Mutating a nanobody against a NifB/NifX family protein

A phenylalanine projects from a helix of the target, a NifB/NifX family molybdenum-iron cluster-binding protein from unclassified Butyrivibrio. A tyrosine and several basic residues share its helical surface, and a largely hydrophobic strand lies nearby. Every structure described here is computed, and every outcome is inferred from those structures rather than measured.

Target sequence: MSYLIAVATSDGEIIDTHFGHADSFLILEVDEDGNYEEIEERDVRSACGGGEDCVRCSGSIMNDVAENLKDVDFVLCARSGPHAEEVLRRYGIAILDVIMPIDKAVPKIHKFRERYRTNVLI

Starting binder, a nanobody of 119 residues: QVQLVESGGGLVQAGGSLRLSCTASGRTSNIYAMAWFRQAPGKEREFLATVVLSDGSTYYMDSVKGRFTISRDKGKNTVYLQMDSLKPEDTAVYYCTAESIFDGGYDYWGQGTQVTVSS

This is the structural model for those sequences.
Amino acid sequence: MSYLIAVATSDGEIIDTHFGHADSFLILEVDEDGNYEEIEERDVRSACGGGEDCVRCSGSIMNDVAENLKDVDFVLCARSGPHAEEVLRRYGIAILDVIMPIDKAVPKIHKFRERYRTNVLI
Amino acid sequence: QVQLVESGGGLVQAGGSLRLSCTASGRTSNIYAMAWFRQAPGKEREFLATVVLSDGSTYYMDSVKGRFTISRDKGKNTVYLQMDSLKPEDTAVYYCTAESIFDGGYDYWGQGTQVTVSS
């Protein structure tokens, strides 16, 4: 089965955007072999109003973002925070903080996902 | 860094029950799954159960399936191992582990908690 990854990125190449500052997410579909395609760019309201320091984040907007992304298995962003982590986990979404190229991050996610799938089948 | 703190170990009679807990703290956003292992004296570490923190999926070693239950506190970094129908052969040090995707492949381990099952 394929799965979806949402990426907070400013250039479509590097995971570089804070979760609360993102006004869109690049959606990737990853197949069973770990190959992926970009399938859409999904617009969201930014949960945090300004600056690198997410001082004022709207909890209702954050829940709306998580609802918008509920079909997604993974969210990749430069930084998130414990509230976003808790909210997205309650929607079944793994939110992961990392700054790296998308094409390096996706294989690492796939390797971990395959490992747990294999352990279940053993 | 991630720190894991286990609790709930102790001495129990055969047939009894214990509940272990483990809480992760620090930079927990990269933790995908948490698991329990055990190691009896003179034996290699044995995987017992794992839970995926985001969706709650669980996986068990056959030897403990039906007797042990792993669970999570939804949305948080705390997991539990409920151990029922304990046998003397369950005597071991029980370890909580956490697996992070992007921390260079580093697996985090707790200090372990002793479980002793007397006959």
């Amino acid at each position: 089965m394929s799965y979806l990854i949402a990426v907070a990125t400013s250039d479509g190449e590097i995971i570089d955007t804070h979760f609360g500052h993102a006004d869109s997410f690049l959606i990737l579909e990853v197949d069973e072999d770990g190959n992926y395609e970009e399938i859409e760019e999904r617009d969201v309201r930014s949960a945090c109003g300004g600056g690198e320091d997410c001082v004022r984040c709207s909890g209702s907007i954050m829940n709306d973002v998580a609802e918008n992304l509920k079909d997604v298995d993974f969210v990749l962003c430069a930084r998130s925070g414990p509230h976003a982590e808790e909210v997205l986990r309650r929607y079944g979404i793994a939110i992961l903080d990392v700054i790296m190229p998308i094409d390096k991050a996706v294989p690492k996610i796939h390797k971990f996902r395959e490992r747990y799938r294999t352990n279940v089948l053993i | 860094q991630v720190q894991l703190v286990e609790s709930g170990g102790g001495l129990v009679q055969a047939g009894g029950s214990l509940r272990l807990s483990c809480t992760a703290s620090g930079r927990t956003s990269n933790i995908y799954a948490m698991a329990w292992f055990r190691q009896a004296p003179g034996k290699e570490r044995e995987f017992l159960a794992t839970v995926v923190l985001s969706d709650g999926s669980t996986y068990y070693m056959d030897s403990v399936k039906g007797r042990f239950t792993i669970s999570r506190d939804k949305g948080k970094n705390t997991v539990y191992l409920q151990m029922d129908s304990l046998k003397p052969e369950d005597t071991a040090v029980y370890y909580c582990t956490a697996e992070s995707i992007f921390d260079g492949g580093y697996d985090y381990w707790g200090q372990g908690t002793q479980v002793t099952v007397s006959s």

Numbering is sequential along each chain and follows no antibody scheme. The phenylalanine is F112, and at the start it meets E99 and I101 of the binder's CDR3 loop. CDR1 reaches target residues including E85, R89 and D97, while CDR2 lies against R89, I93, A94 and Y116. Each trial mutates the running best, initially the starting design, and is compared with it.

In trial 1, with T28I+I101V, the predicted affinity of the binder for the target falls. In CDR1, T28 hydrogen bonds to target E85 and, through its backbone, to R89, whereas isoleucine only grazes them. The shorter V101 still meets target L96, K108, I109 and F112, so the lost hydrogen bonds are the likelier cause.

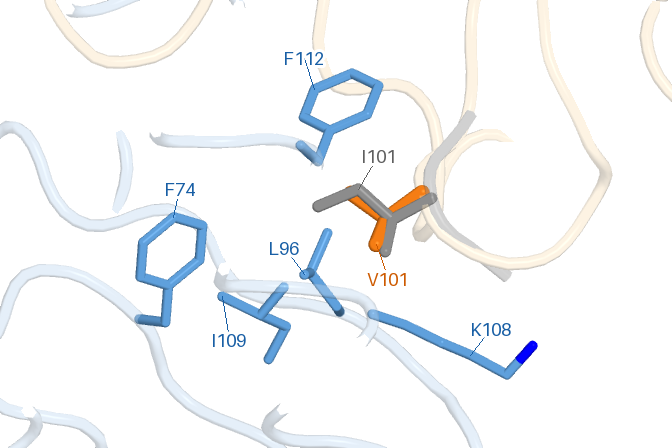
I101V among target L96, K108, I109 and F112, with the old side chain gray, the new one orange and target residues blue. These views use one predicted model apiece and draw its polar contacts as dashes; the description keeps to bonds found in a majority of the models.

With E99G+I101V in trial 2, the modelled binder may well bind much as before. Glycine gives up the salt bridge from E99 to target R115 and its hydrogen bond to Y116, and V101 leaves K108. New contacts may compensate, as binder N30, Y32 and S54 reach target L96, F112 and G92, respectively. The starting design is retained.

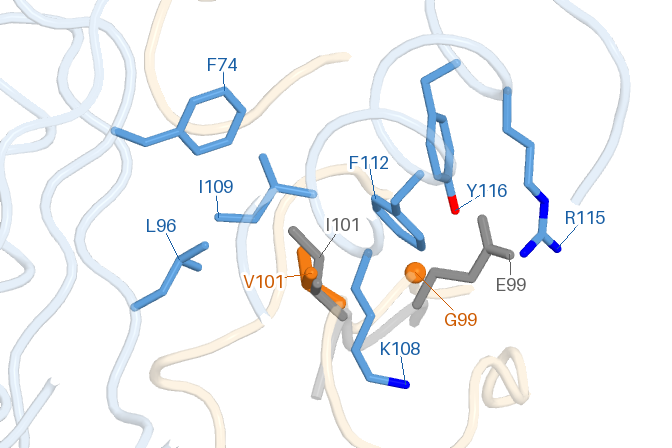
E99G+I101V beside target L96, I109, F112, R115 and Y116.

Given S29F+L53W in trial 3, the model would expect greatly diminished binding. S29 in CDR1 originally hydrogen bonds to target D97, and L53 in CDR2 rests against R89. Phenylalanine cannot replace the serine hydroxyl, and either ring may be too bulky, but the mutant has no reliable placement from which to read new contacts.

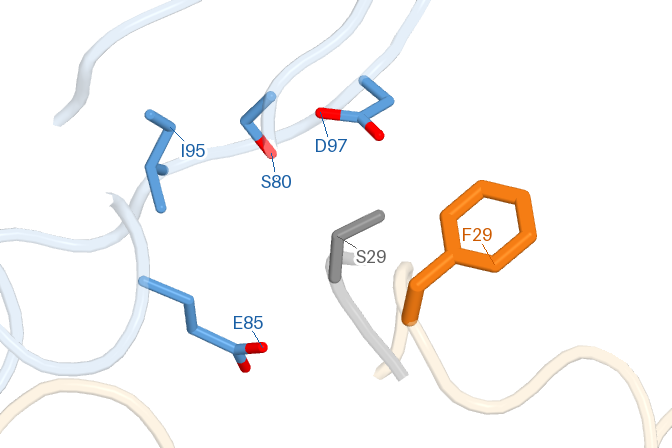
S29F near target S80, E85, I95 and D97.

When S54Y+I101F is put into the binder in trial 4, predicted affinity falls. Before mutation, S54 in CDR2 lies against target I93 and A94, and I101 sits between strand residue L96 and the helix. These spaces may accommodate rigid rings poorly, although the new complex is too uncertain to show it.

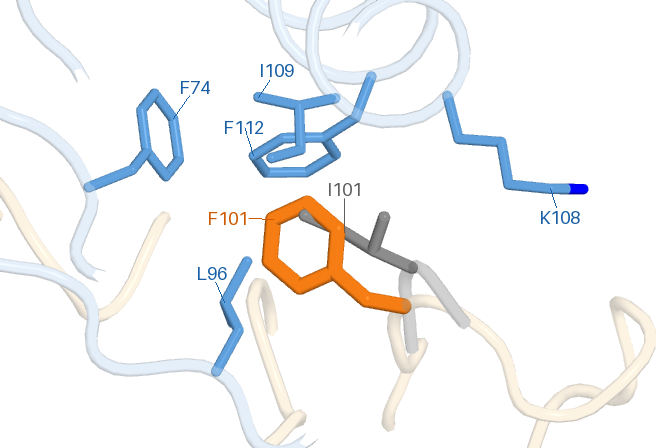
I101F among target F74, L96, K108, I109 and F112.

Once L53W+Y59W is introduced in trial 5, the binder is predicted to bind far more loosely. Both positions belong to CDR2, where L53 touches target R89 and Y59 touches Y116. The larger tryptophans might crowd these contacts, but their positions cannot be established.

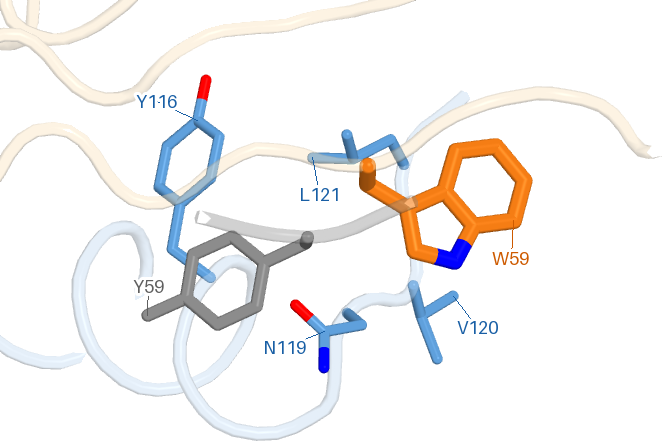
Y59W near target Y116, N119, V120 and L121.

In trial 6, with I31F+V52R, computed affinity falls sharply. I31 in CDR1 hydrogen bonds to target R89 through its backbone, while V52 in CDR2 has no consistent partner. The mutations add bulk and a positive charge, but no dependable complex emerges, and the old contacts do not explain the loss.

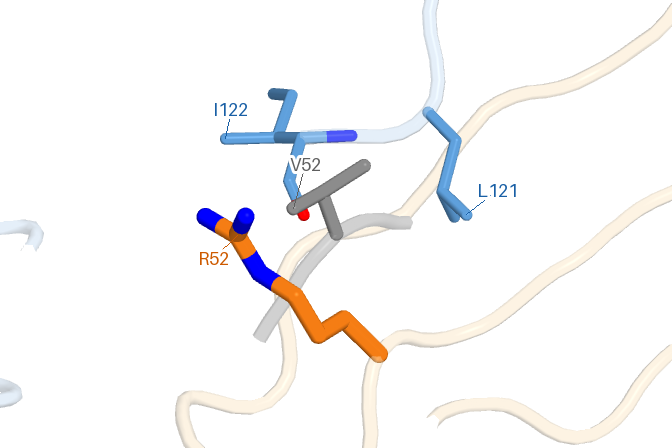
V52R near target L121 and I122.

With L53I+S100D in trial 7, the modelled binder may well bind far less avidly. L53 originally leans on target R89, and S100 in CDR3 just brushes F112. The mutant's orientation is unresolved. Branching nearer the backbone at position 53 could disturb CDR2, or a carboxylate at position 100 could be costly beside the hydrophobic ring.

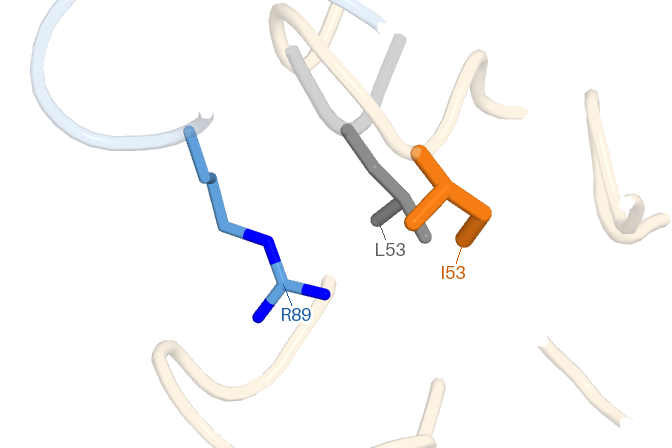
L53I beside target R89.

Given T28I+Y32W in trial 8, the model would expect much weaker binding. Within CDR1, T28 loses the hydroxyl suited to target E85, and a larger ring replaces Y32, which lies against target F74, A94 and Y116. Tryptophan may fit poorly there, though no trustworthy structure confirms this.

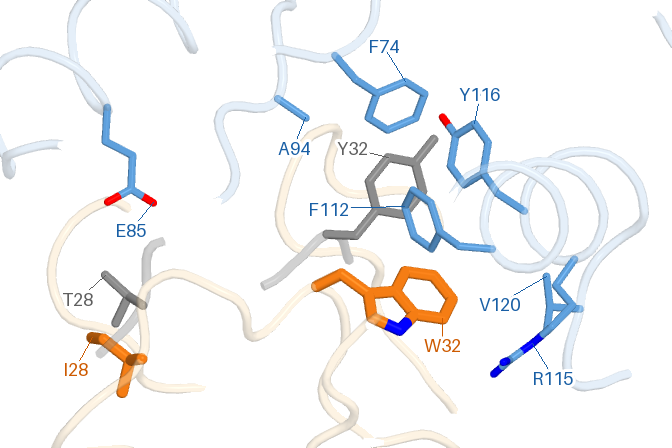
T28I+Y32W with target F74, E85, A94, F112 and Y116.

When S54F+D55S enters the binder in trial 9, predicted affinity declines. In CDR2, S54 contacts target I93 and A94, while D55 has no stable contact, and neither replacement can be placed reliably. Together with trial 4, this suggests that an aromatic ring suits position 54 poorly, although neither trial isolates it.

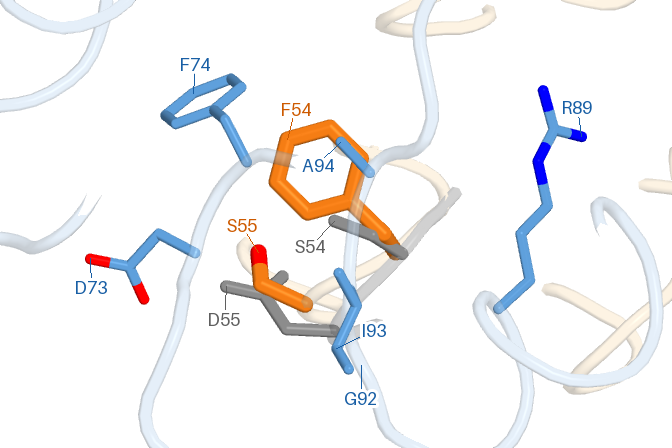
S54F+D55S near target F74, G92, I93 and A94.

Once T28I+N30S is made in trial 10, the binder is expected to bind more loosely. T28 hydrogen bonds to target E85, and N30, also in CDR1, to the backbone of D97. Isoleucine has no polar side-chain group and serine may be too short, but the new arrangement remains uncertain.

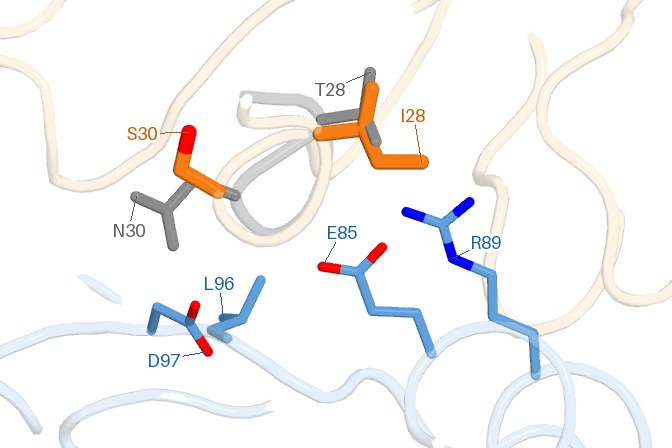
T28I+N30S beside target E85, R89, L96 and D97.

In trial 11, with L53D+F102W, predicted affinity drops steeply. F102 in CDR3 occupies a mostly hydrophobic patch formed by target L76, L96, V98, M100, A105, K108 and I109, which tryptophan may overfill. Aspartate might in principle pair with R89, the target partner of L53, but no credible binding mode appears.

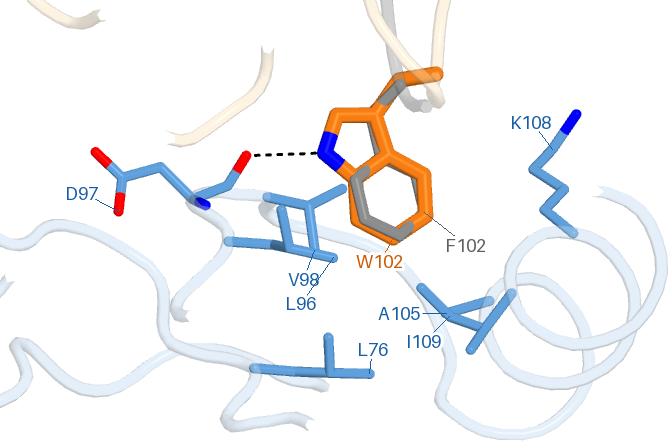
F102W among target L76, L96, V98, A105, K108 and I109.

With E99D+F102M in trial 12, the modelled binder may well bind more avidly, and this variant becomes the running best. The shorter D99 preserves the salt bridge to target R115, the hydrogen bond to Y116 and the contact with F112, and now also rests against Y116. M102 covers less of the patch, retaining L96, A105 and K108.

Elsewhere, binder N30 gains target L96 and Y32 gains F112. Binder S29 trades packing against D97 for a backbone hydrogen bond to R89, N77 loses its bond to R89, and I101 leaves K108. A shorter acid and a flexible methionine may let the loops settle better, but their contributions cannot be separated.

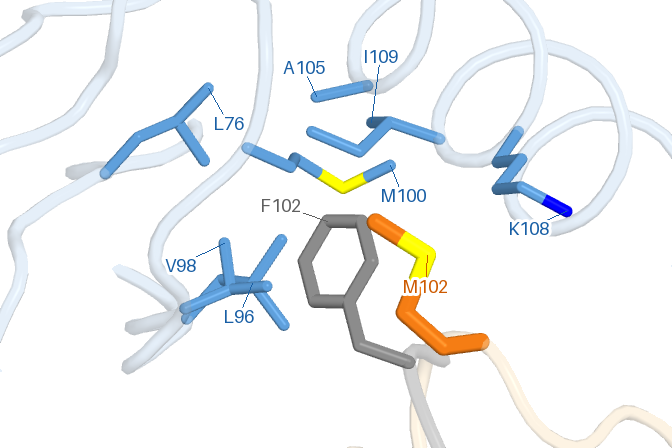
F102M among target L76, L96, V98, M100, A105, K108 and I109.

Given V52Y+S54M in trial 13, the model would expect greatly improved binding, and both mutations are carried forward. Where V52 only skims target Y116, tyrosine lies against F112, Y116 and V120 and hydrogen bonds to N119. M54 keeps the serine's contacts with G92 and A94, leaves I93 and extends to F112 and Y116.

The binder also shifts. Its Y32 now meets target I95 and L96 and hydrogen bonds to the I95 backbone, while T28 loses its hydrogen bonds to E85 and R89, and S29 its bond to R89. Fuller burial of the target's aromatic pair plausibly outweighs these losses.

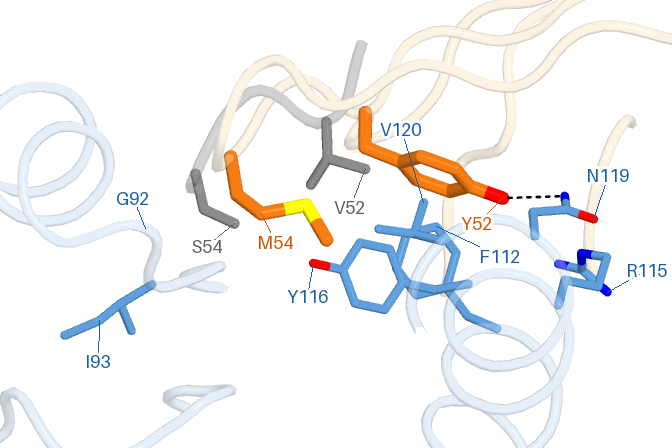
V52Y+S54M with target G92, F112, Y116, N119 and V120.

When G105D+Y106D is put into CDR3 in trial 14, predicted affinity rises, giving a new running best. G105 scarcely reaches target R115, whereas D105 hydrogen bonds through its backbone to K111. Position 106 has no lasting contact before or after. Binder D107 gains a salt bridge to R115, although I101 leaves I109 and framework R72 comes near the similarly charged target R89. The added negative charge probably complements the basic helix.

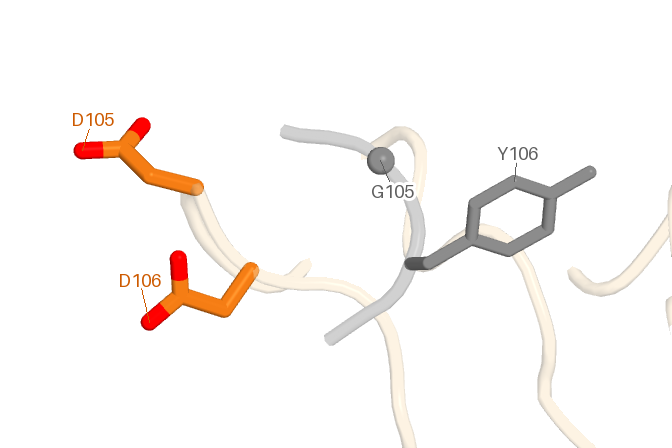
G105D+Y106D, with the old binder laid onto the new pose and no target residue close enough to be drawn.

Once Y52E+Y59R is introduced in trial 15, the binder is predicted to bind much more loosely. Glutamate removes the ring that covers target F112, Y116 and V120, and arginine replaces Y59, which by now touches N119. The mutant cannot be positioned with confidence, but charged side chains seem ill suited to this uncharged patch.

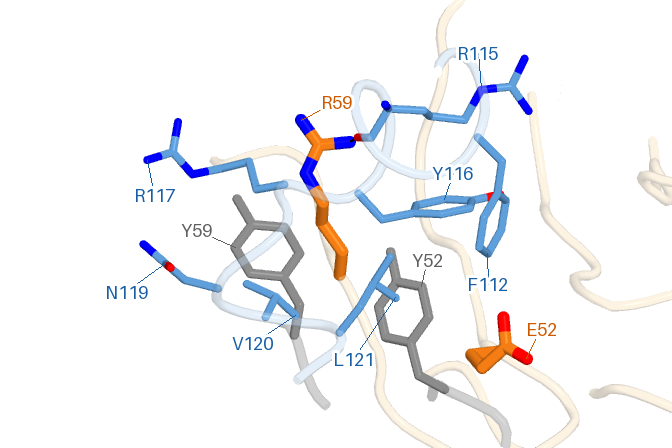
Y52E+Y59R near target F112, R115, Y116, N119 and V120.

In trial 16, with N30R+M102F, computed affinity falls greatly. R30 keeps the hydrogen bond to the target's D97 backbone but loses L96. M102 at this stage touches target V98, K108 and I109, and the restored phenylalanine adds L96, M100 and A105, while binder I101 regains K108. However, binder Y32 loses A94 and I95, including the backbone hydrogen bond. Wider CDR3 contact apparently fails to offset a loosened CDR1, for which either mutation could be responsible.

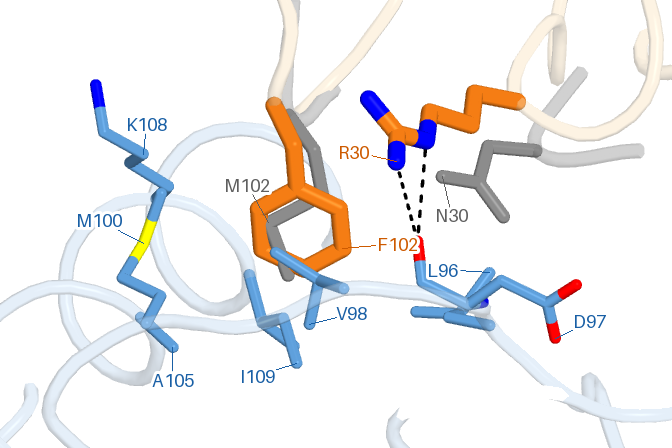
N30R+M102F with target L96, D97, V98, M100, A105, K108 and I109.

With N30W+Y32F in trial 17, the modelled binder may well bind far less avidly. The mutations remove the amide and hydroxyl at positions that hydrogen bond to the target backbone at D97 and I95, respectively. Loss of this hold on the strand is a reasonable inference, though the mutant's own contacts are undetermined.

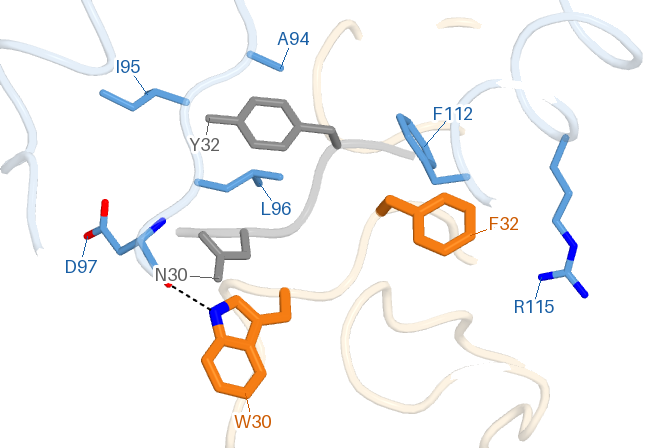
N30W+Y32F beside target A94, I95, L96, D97 and F112.

The best design overall is that of trial 14, which carries V52Y+S54M+E99D+F102M+G105D+Y106D. It is predicted to bind far better than the starting design, and its interface is modelled with confidence.

Final sequence: QVQLVESGGGLVQAGGSLRLSCTASGRTSNIYAMAWFRQAPGKEREFLATVYLMDGSTYYMDSVKGRFTISRDKGKNTVYLQMDSLKPEDTAVYYCTADSIMDGDDDYWGQGTQVTVSS

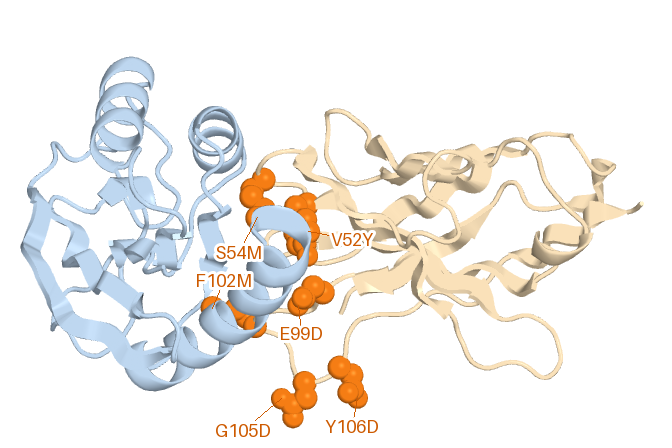
The whole final complex, with the target pale blue, the binder pale orange and the side chains that differ from the start as orange spheres.

The predictions favor a binder that covers target F112, Y116 and the adjacent strand with hydrophobic side chains. In CDR2 this means tyrosine at position 52, which also hydrogen bonds to target N119, and flexible methionine at 54. In CDR3 it means an aliphatic residue at 101 against target L96 and F112, and methionine at 102 against V98, K108 and I109. Around this core, binder N30 and Y32 supply polar groups for the strand backbone, while an acidic CDR3 faces the basic helix, with D99 and D107 pairing with target R115 and D105 beside K111.

The predictions disfavor variants with aromatic rings at binder positions 29, 30, 31, 54 or 101, tryptophan at 32, 59 or 102, or charge at 52 or 59. Every variant that replaces T28, N30, Y32 or L53 also fares worse, although the hydrogen bonds of T28 prove dispensable once the binder shifts. Because all mutations come in pairs, these preferences are firmer for the combinations than for any single side chain.